The starting design is a helical minibinder that lies across the strands of its target, a DUF3127 domain-containing protein from Flavobacteriaceae. Every structure here is computed, and every binding outcome is inferred from those structures rather than measured.

Target sequence: MDITGKLHSVGETKTFDSGFQVQEFYLDLTRFNQMTGEKYSNHARFKIFNEKCNPDQYKVGDIIKVGFSINGKSFAKDDGSVGFAQDLVAYKIDFVREGINQPESQEPIEEDHDDLPF

Starting binder: SSARARAFVAELRQMSARDALLYIAFGENGQSYNLTPEELRRYQNISRPEFLNLARGVVEYYADEYGMTDAEIREALALFERKADERDQ

The two are predicted to dock like this:
Amino acid sequence: MDITGKLHSVGETKTFDSGFQVQEFYLDLTRFNQMTGEKYSNHARFKIFNEKCNPDQYKVGDIIKVGFSINGKSFAKDDGSVGFAQDLVAYKIDFVREGINQPESQEPIEEDHDDLPF
Amino acid sequence: SSARARAFVAELRQMSARDALLYIAFGENGQSYNLTPEELRRYQNISRPEFLNLARGVVEYYADEYGMTDAEIREALALFERKADERDQ
Repeated sequence: MDITGKLHSVGETKTFDSGFQVQEFYLDLTRFNQMTGEKYSNHARFKIFNEKCNPDQYKVGDIIKVGFSINGKSFAKDDGSVGFAQDLVAYKIDFVREGINQPESQEPIEEDHDDLPF
Repeated sequence: SSARARAFVAELRQMSARDALLYIAFGENGQSYNLTPEELRRYQNISRPEFLNLARGVVEYYADEYGMTDAEIREALALFERKADERDQ
């Protein structure tokens, strides 16, 4: 499975004495409702085992395509109900384009404001 | 012991030696479709010492992550040893 989004953050790689490595990174999938201006915050956390791919070669804000697997488990909880654990395991990252570091959210409000914003 | 730790050990009991290797390398779950033939051969052909080194690292990770008991850690390591033996046959 593939998903495209903005690189949000890259965790440090944890290296065990055996040489086993685990790294986490986050992809920003936030969307905006064009009709209401409402923001739908959405993030995906990925795990990388043994340096299968390398998010450190990209900058926060870059648009990347992540190839990943879903690793989901069901299990019995102590109270007898069903628990569920899920990880997204990344195995490939493709660069799409440089991201805009910080888009100008500050608006020239005053010019358009003469028309009374609503 | 946590429910997640018990589920991990239970899954490990059911896992084939091949799937165990792919799990510790790639979070397996049938997504090995993206491995090249060379990558697959490399991991399928790793030595028994290297297999067990990776397995120890995975157990250390989940021991910390899930709060595994010493008994669960020993069982997980013993299960990986059996899987390594199955590979050698």

The binder's helix 1 rests on target Phe75, helix 2 runs past target Asn50 and Lys52, and helix 4 covers target Phe16, Phe20 and Val22. Each candidate carries edits to the parent, the best binder so far.

How is p.Arg4Glu/p.Asn34Glu predicted to change binding? It erodes binding. In the parent, Arg4 of helix 1 leans on target Phe75 and Ala85, and loop residue Asn34 hydrogen-bonds to target Tyr91. The candidate cannot be placed reliably. Carboxylates may suit these aromatic surroundings poorly, though neither edit is tested alone.

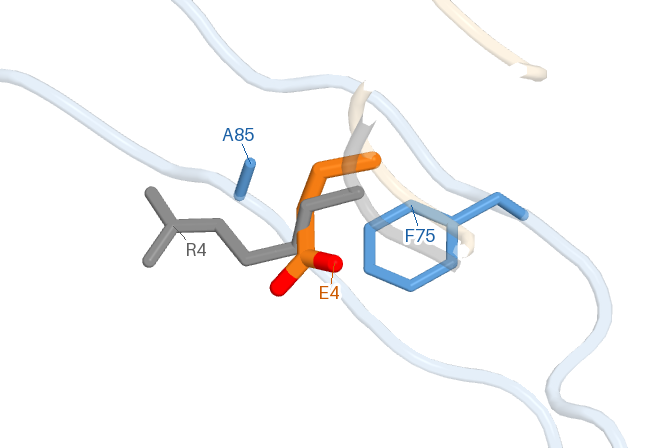
Binder edit p.Arg4Glu beside target Phe75 and Ala85, with the old side chain gray, the new one orange and target residues blue. Throughout, dashed lines are the polar contacts of just the one model drawn; the discussion ignores those that don't recur across predictions.

Does p.Arg6Ala/p.Tyr23Phe weaken or strengthen the binder's grip? Neither, the predicted grip is essentially unchanged. Helix 1 loses Arg6's salt bridge to target Asp78, and helix 2 loses Tyr23's faint contact with target Lys73. The pose shifts, adding helix 4 contacts with target Ser18 and Phe16 that may compensate. The parent stays.

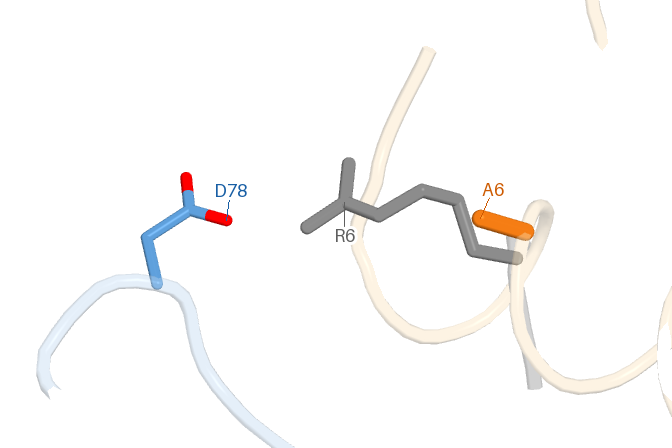
Binder edit p.Arg6Ala beside target Asp78.

True or false: p.Glu11Asp/p.Gly57Val strengthens binding? False; predicted binding gets much weaker, and no dependable pose emerges. The parent's Glu11, in helix 1, pairs with target Lys73, while Gly57, in helix 4, skims target Phe16, Ser18 and Phe20. Aspartate may fall short, and branched valine may crowd a close fit.

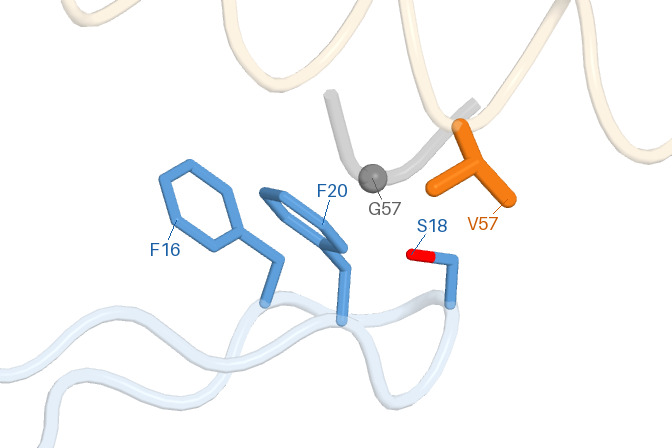
Binder edit p.Gly57Val beside target Phe16, Ser18 and Phe20.

Is p.Glu60Ile/p.Asp64Gln a help, a hindrance, or neither? A hindrance to predicted binding. On the parent's helix 4, Glu60 lies against target Phe16 and Asp64 forms a salt bridge with target Lys14. Neutral glutamine cannot keep that charge pairing, but the candidate's placement is too uncertain to assign a cause.

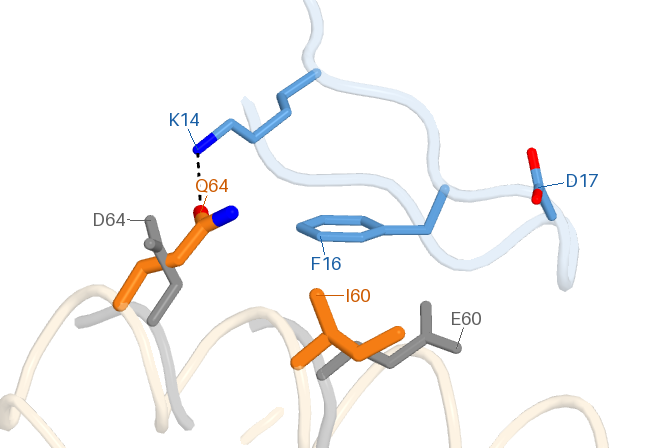
Binder edits p.Glu60Ile/p.Asp64Gln beside target Lys14, Phe16 and Asp17.

What is the expected outcome of p.Phe26Glu/p.Glu60Gln? Binding is likely impaired relative to the parent. There, Phe26 of helix 2 meets target Lys52, and Glu60 meets target Phe16. Glutamate could in principle pair with the lysine, yet no convincing pose forms, perhaps because the ring's nonpolar surface matters more.

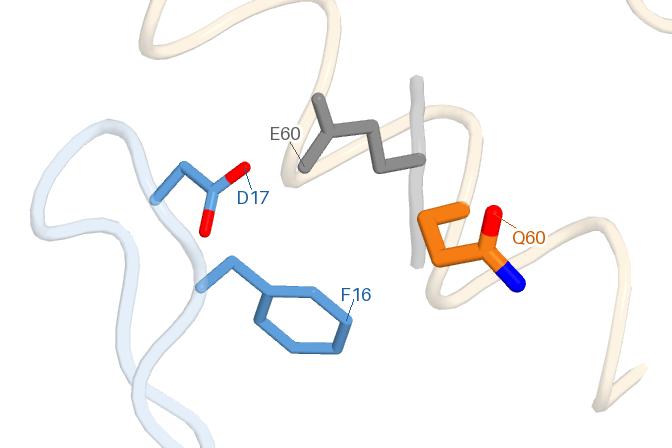
Binder edit p.Glu60Gln beside target Phe16 and Asp17.

How does p.Arg6Gln/p.Gly57Leu change modelled binding? It erodes it severely, leaving the pose unresolved. Binder Arg6's bridge to target Asp78 has already proved expendable, so suspicion falls on leucine. Like valine, it may be too bulky where binder Gly57 approaches target Phe16 and Phe20.

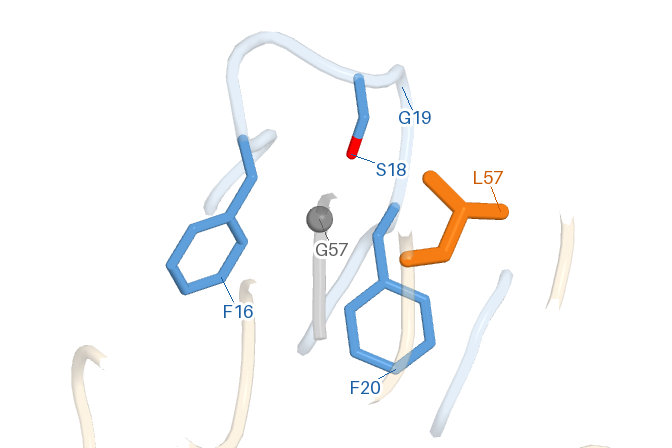
Binder edit p.Gly57Leu beside target Phe16, Ser18, Gly19 and Phe20.

Does p.Thr36Ser/p.Ile46Leu weaken or strengthen the grip? It strengthens the predicted grip, and this candidate becomes the parent. Neither loop position holds a steady target contact before or after, so any effect is presumably indirect. Elsewhere, binder Glu60 gains a hydrogen bond to target Ser18, and binder Asp64 settles against target Phe16.

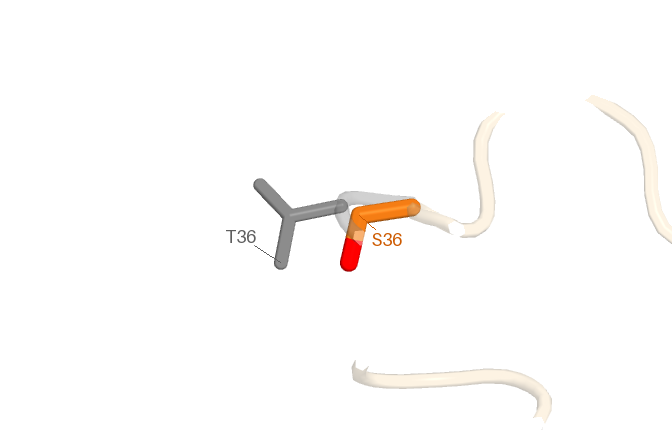
Binder edit p.Thr36Ser, with no target residue near enough to draw.

True or false: p.Arg6Tyr/p.Arg56Lys strengthens binding? False; computed binding gets far weaker. The parent's Arg6 pairs with target Asp78, and its Arg56, in helix 4, rests on target Ser18. Tyrosine trades charge for a bulky ring, while lysine keeps the charge with less reach. Without a trustworthy pose, the large loss remains unexplained.

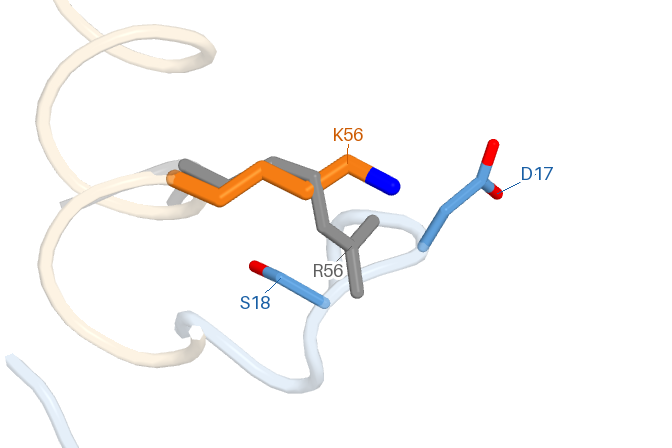
Binder edit p.Arg56Lys beside target Asp17 and Ser18.

What is the verdict on p.Glu28Asp/p.Tyr33Phe: help, hindrance, or neither? A predicted hindrance. Binder Glu28, in helix 2, grazes target Asn71 and Lys73, whereas aspartate reaches only the former. Loop residue Tyr33 sits against target Ser69, which phenylalanine merely brushes. These smaller side chains may loosen the seating, since binder Arg56 and Asp64 also lose packing.

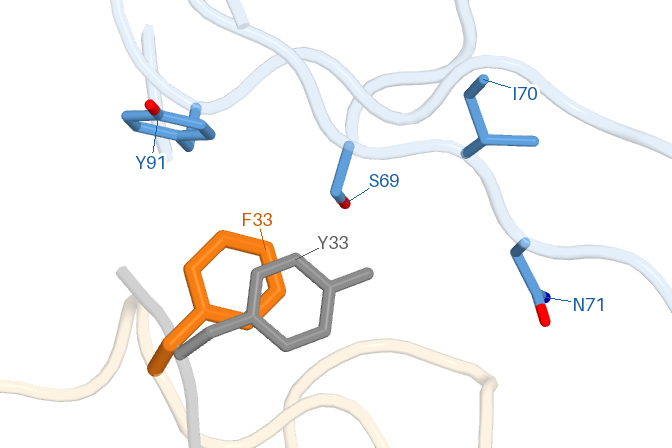
Binder edit p.Tyr33Phe beside target Ser69, Ile70, Asn71 and Tyr91.

What outcome is expected from p.Glu11Asp/p.Glu28Lys? Binding is likely much impaired. Shortening binder Glu11 reduces its salt bridge with target Lys73 to a glancing contact, and binder Lys28 brings a positive charge near that same lysine. Both plausibly spoil the local charge match, and binder Arg56 and Asp64 again lose packing.

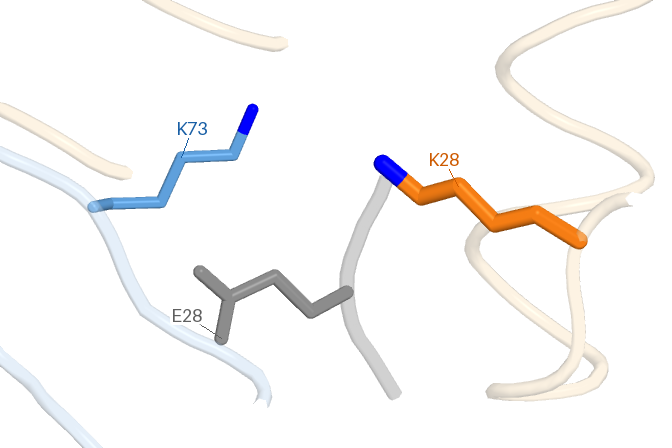
Binder edit p.Glu28Lys beside target Lys73, with the old binder laid onto the new pose.

How does p.Gly27His/p.Lys83Leu change predicted binding? It boosts it greatly, and both edits pass into a new parent. Where glycine has no lasting contact, His27 in helix 2 lies against target Phe49 and makes a backbone hydrogen bond to target Asn50. The pose shifts, bringing binder Phe26 onto target Asn71 and Val89 while breaking binder Glu39's bridge to target Lys52. Position 83, in helix 5, stays off the interface, so histidine is the likelier contributor, though it is never isolated.

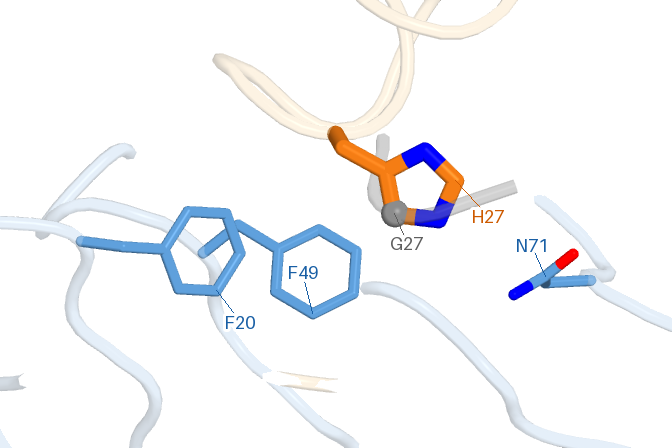
Binder edit p.Gly27His beside target Phe20, Phe49 and Asn71.

Does p.Glu60Ser/p.Tyr61Val weaken or strengthen the grip? It sharply weakens the modelled grip. On helix 4, valine still meets target Phe16, Phe20 and Val22, but loses tyrosine's contact with target Phe49 and hydrogen bond to target Lys47. Serine gives up glutamate's hydrogen bonds to target Ser18. Nonpolar contact alone seems insufficient here.

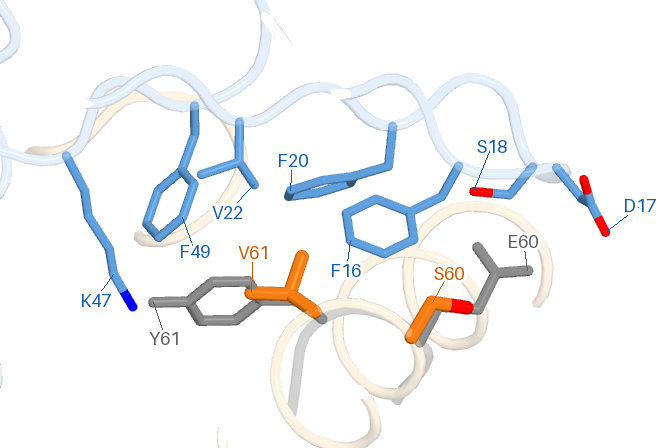
Binder edits p.Glu60Ser/p.Tyr61Val beside target Phe16, Ser18, Phe20, Val22, Lys47 and Phe49.

True or false: p.Arg4Ile/p.Tyr66Phe strengthens binding? False; predicted binding gets weaker. Binder Ile4 keeps the contact with target Phe75 and adds Ala85, while position 66, in helix 4, exchanges light touches on target Lys73 and Ala85 for one on Asp87. Binder Tyr61 also slips off target Phe16, which may outweigh the added packing.

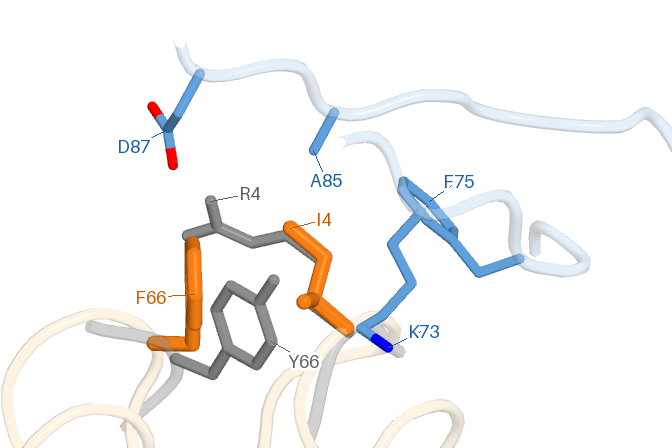
Binder edits p.Arg4Ile/p.Tyr66Phe beside target Lys73, Phe75, Ala85 and Asp87.

Is p.Arg6Gln/p.Glu60Asn a help, a hindrance, or neither? A hindrance to computed binding. Glutamine drops the salt bridge to target Asp78. Asparagine stays against target Phe16 but loses the hydrogen bonds to target Ser18, suggesting that a short amide substitutes poorly for glutamate.

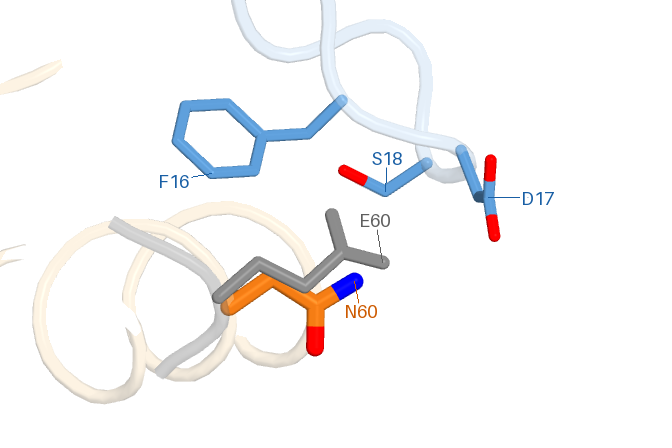
Binder edit p.Glu60Asn beside target Phe16, Asp17 and Ser18.

What is the expected outcome of p.Glu28Arg/p.Arg56Ile? Binding is likely comparable to the parent, which is retained. Binder Arg28 lies along target Asn50 and hydrogen-bonds to it, replacing a backbone bond, while binder Ile56 keeps only a trace of arginine's contact with target Ser18. Gains and losses may cancel.

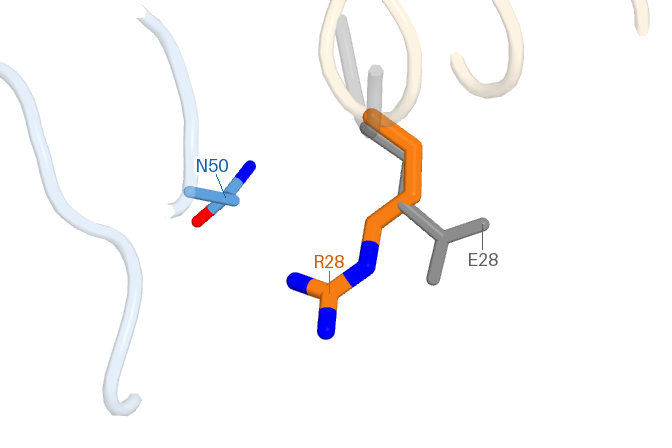
Binder edit p.Glu28Arg beside target Asn50.

How does p.Glu28Leu/p.Glu60Asp change predicted binding? It erodes it. Binder Asp60 preserves the contact with target Phe16 and the hydrogen bonds to Ser18, though it no longer packs against that serine. Binder Leu28 loses the backbone bond to target Asn50, and binder Phe26 leaves target Phe49, so part of the cost may lie in helix 2.

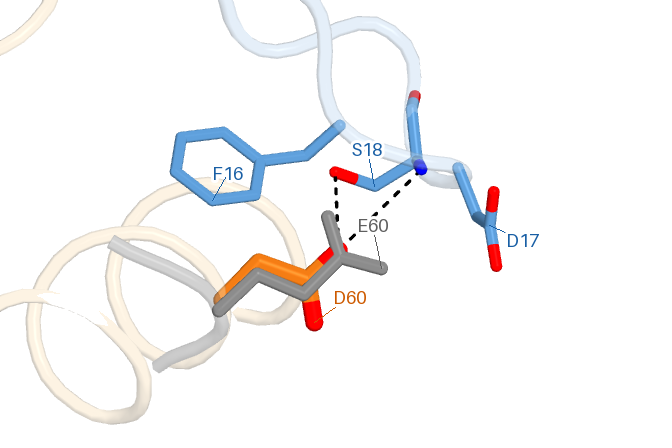
Binder edit p.Glu60Asp beside target Phe16, Asp17 and Ser18.

Does p.Asn53Tyr/p.Glu60Lys weaken or strengthen the grip? It greatly weakens the predicted grip, and no credible pose remains. In the parent's helix 4, Asn53 only grazes target Ser18, while Glu60 hydrogen-bonds to it. Lysine might attract target Asp17 but cannot accept hydrogen bonds, and tyrosine may crowd that target loop.

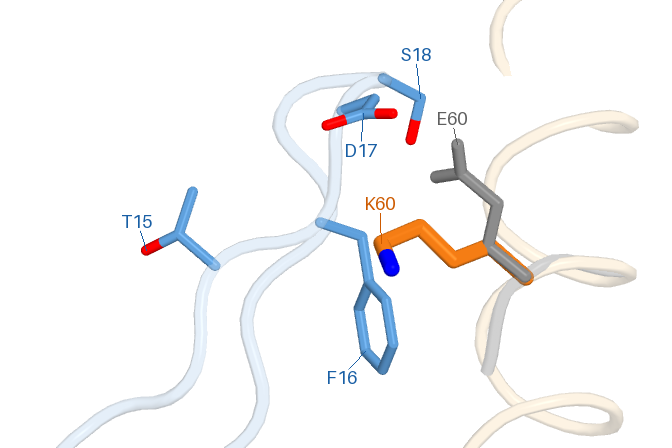
Binder edit p.Glu60Lys beside target Thr15, Phe16, Asp17 and Ser18, with the candidate laid onto the parent's pose.

The best design overall carries p.Gly27His/p.Thr36Ser/p.Ile46Leu/p.Lys83Leu. It has a confidently modelled interface and is predicted to bind far better than the start.

Final binder: SSARARAFVAELRQMSARDALLYIAFHENGQSYNLSPEELRRYQNLSRPEFLNLARGVVEYYADEYGMTDAEIREALALFERLADERDQ

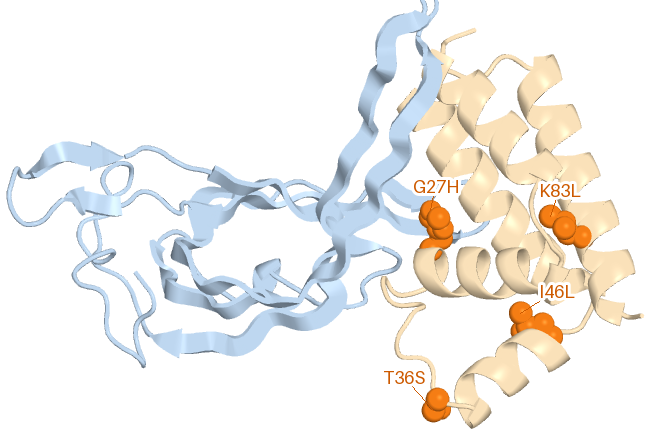
The whole final complex, with the target pale blue, the binder pale orange and side chains that differ from the start as orange spheres.

The predictions favor a binder that covers the target's aromatic patch and hydrogen-bonds around its rim. On helix 4, that means tyrosine at 61, spanning target Phe16, Phe20, Val22 and Phe49 and bonding to Lys47; glutamate at 60 for target Ser18; aspartate at 64 for target Lys14; and glycine at 57 for a close approach. On helix 2, they favor rings at 26 and 27 against target Phe49, with backbone bonds to target Asn50. Helix 1 covers target Phe75, while its bridge to target Asp78 appears dispensable in at least one setting.

Because the edits come in pairs, the cautions are inferences. The predictions discourage bulk at binder position 57, a small side chain at 61, shortening Glu11 while it pairs with target Lys73, and replacing Glu60, even though it sits near the like charge of target Asp17.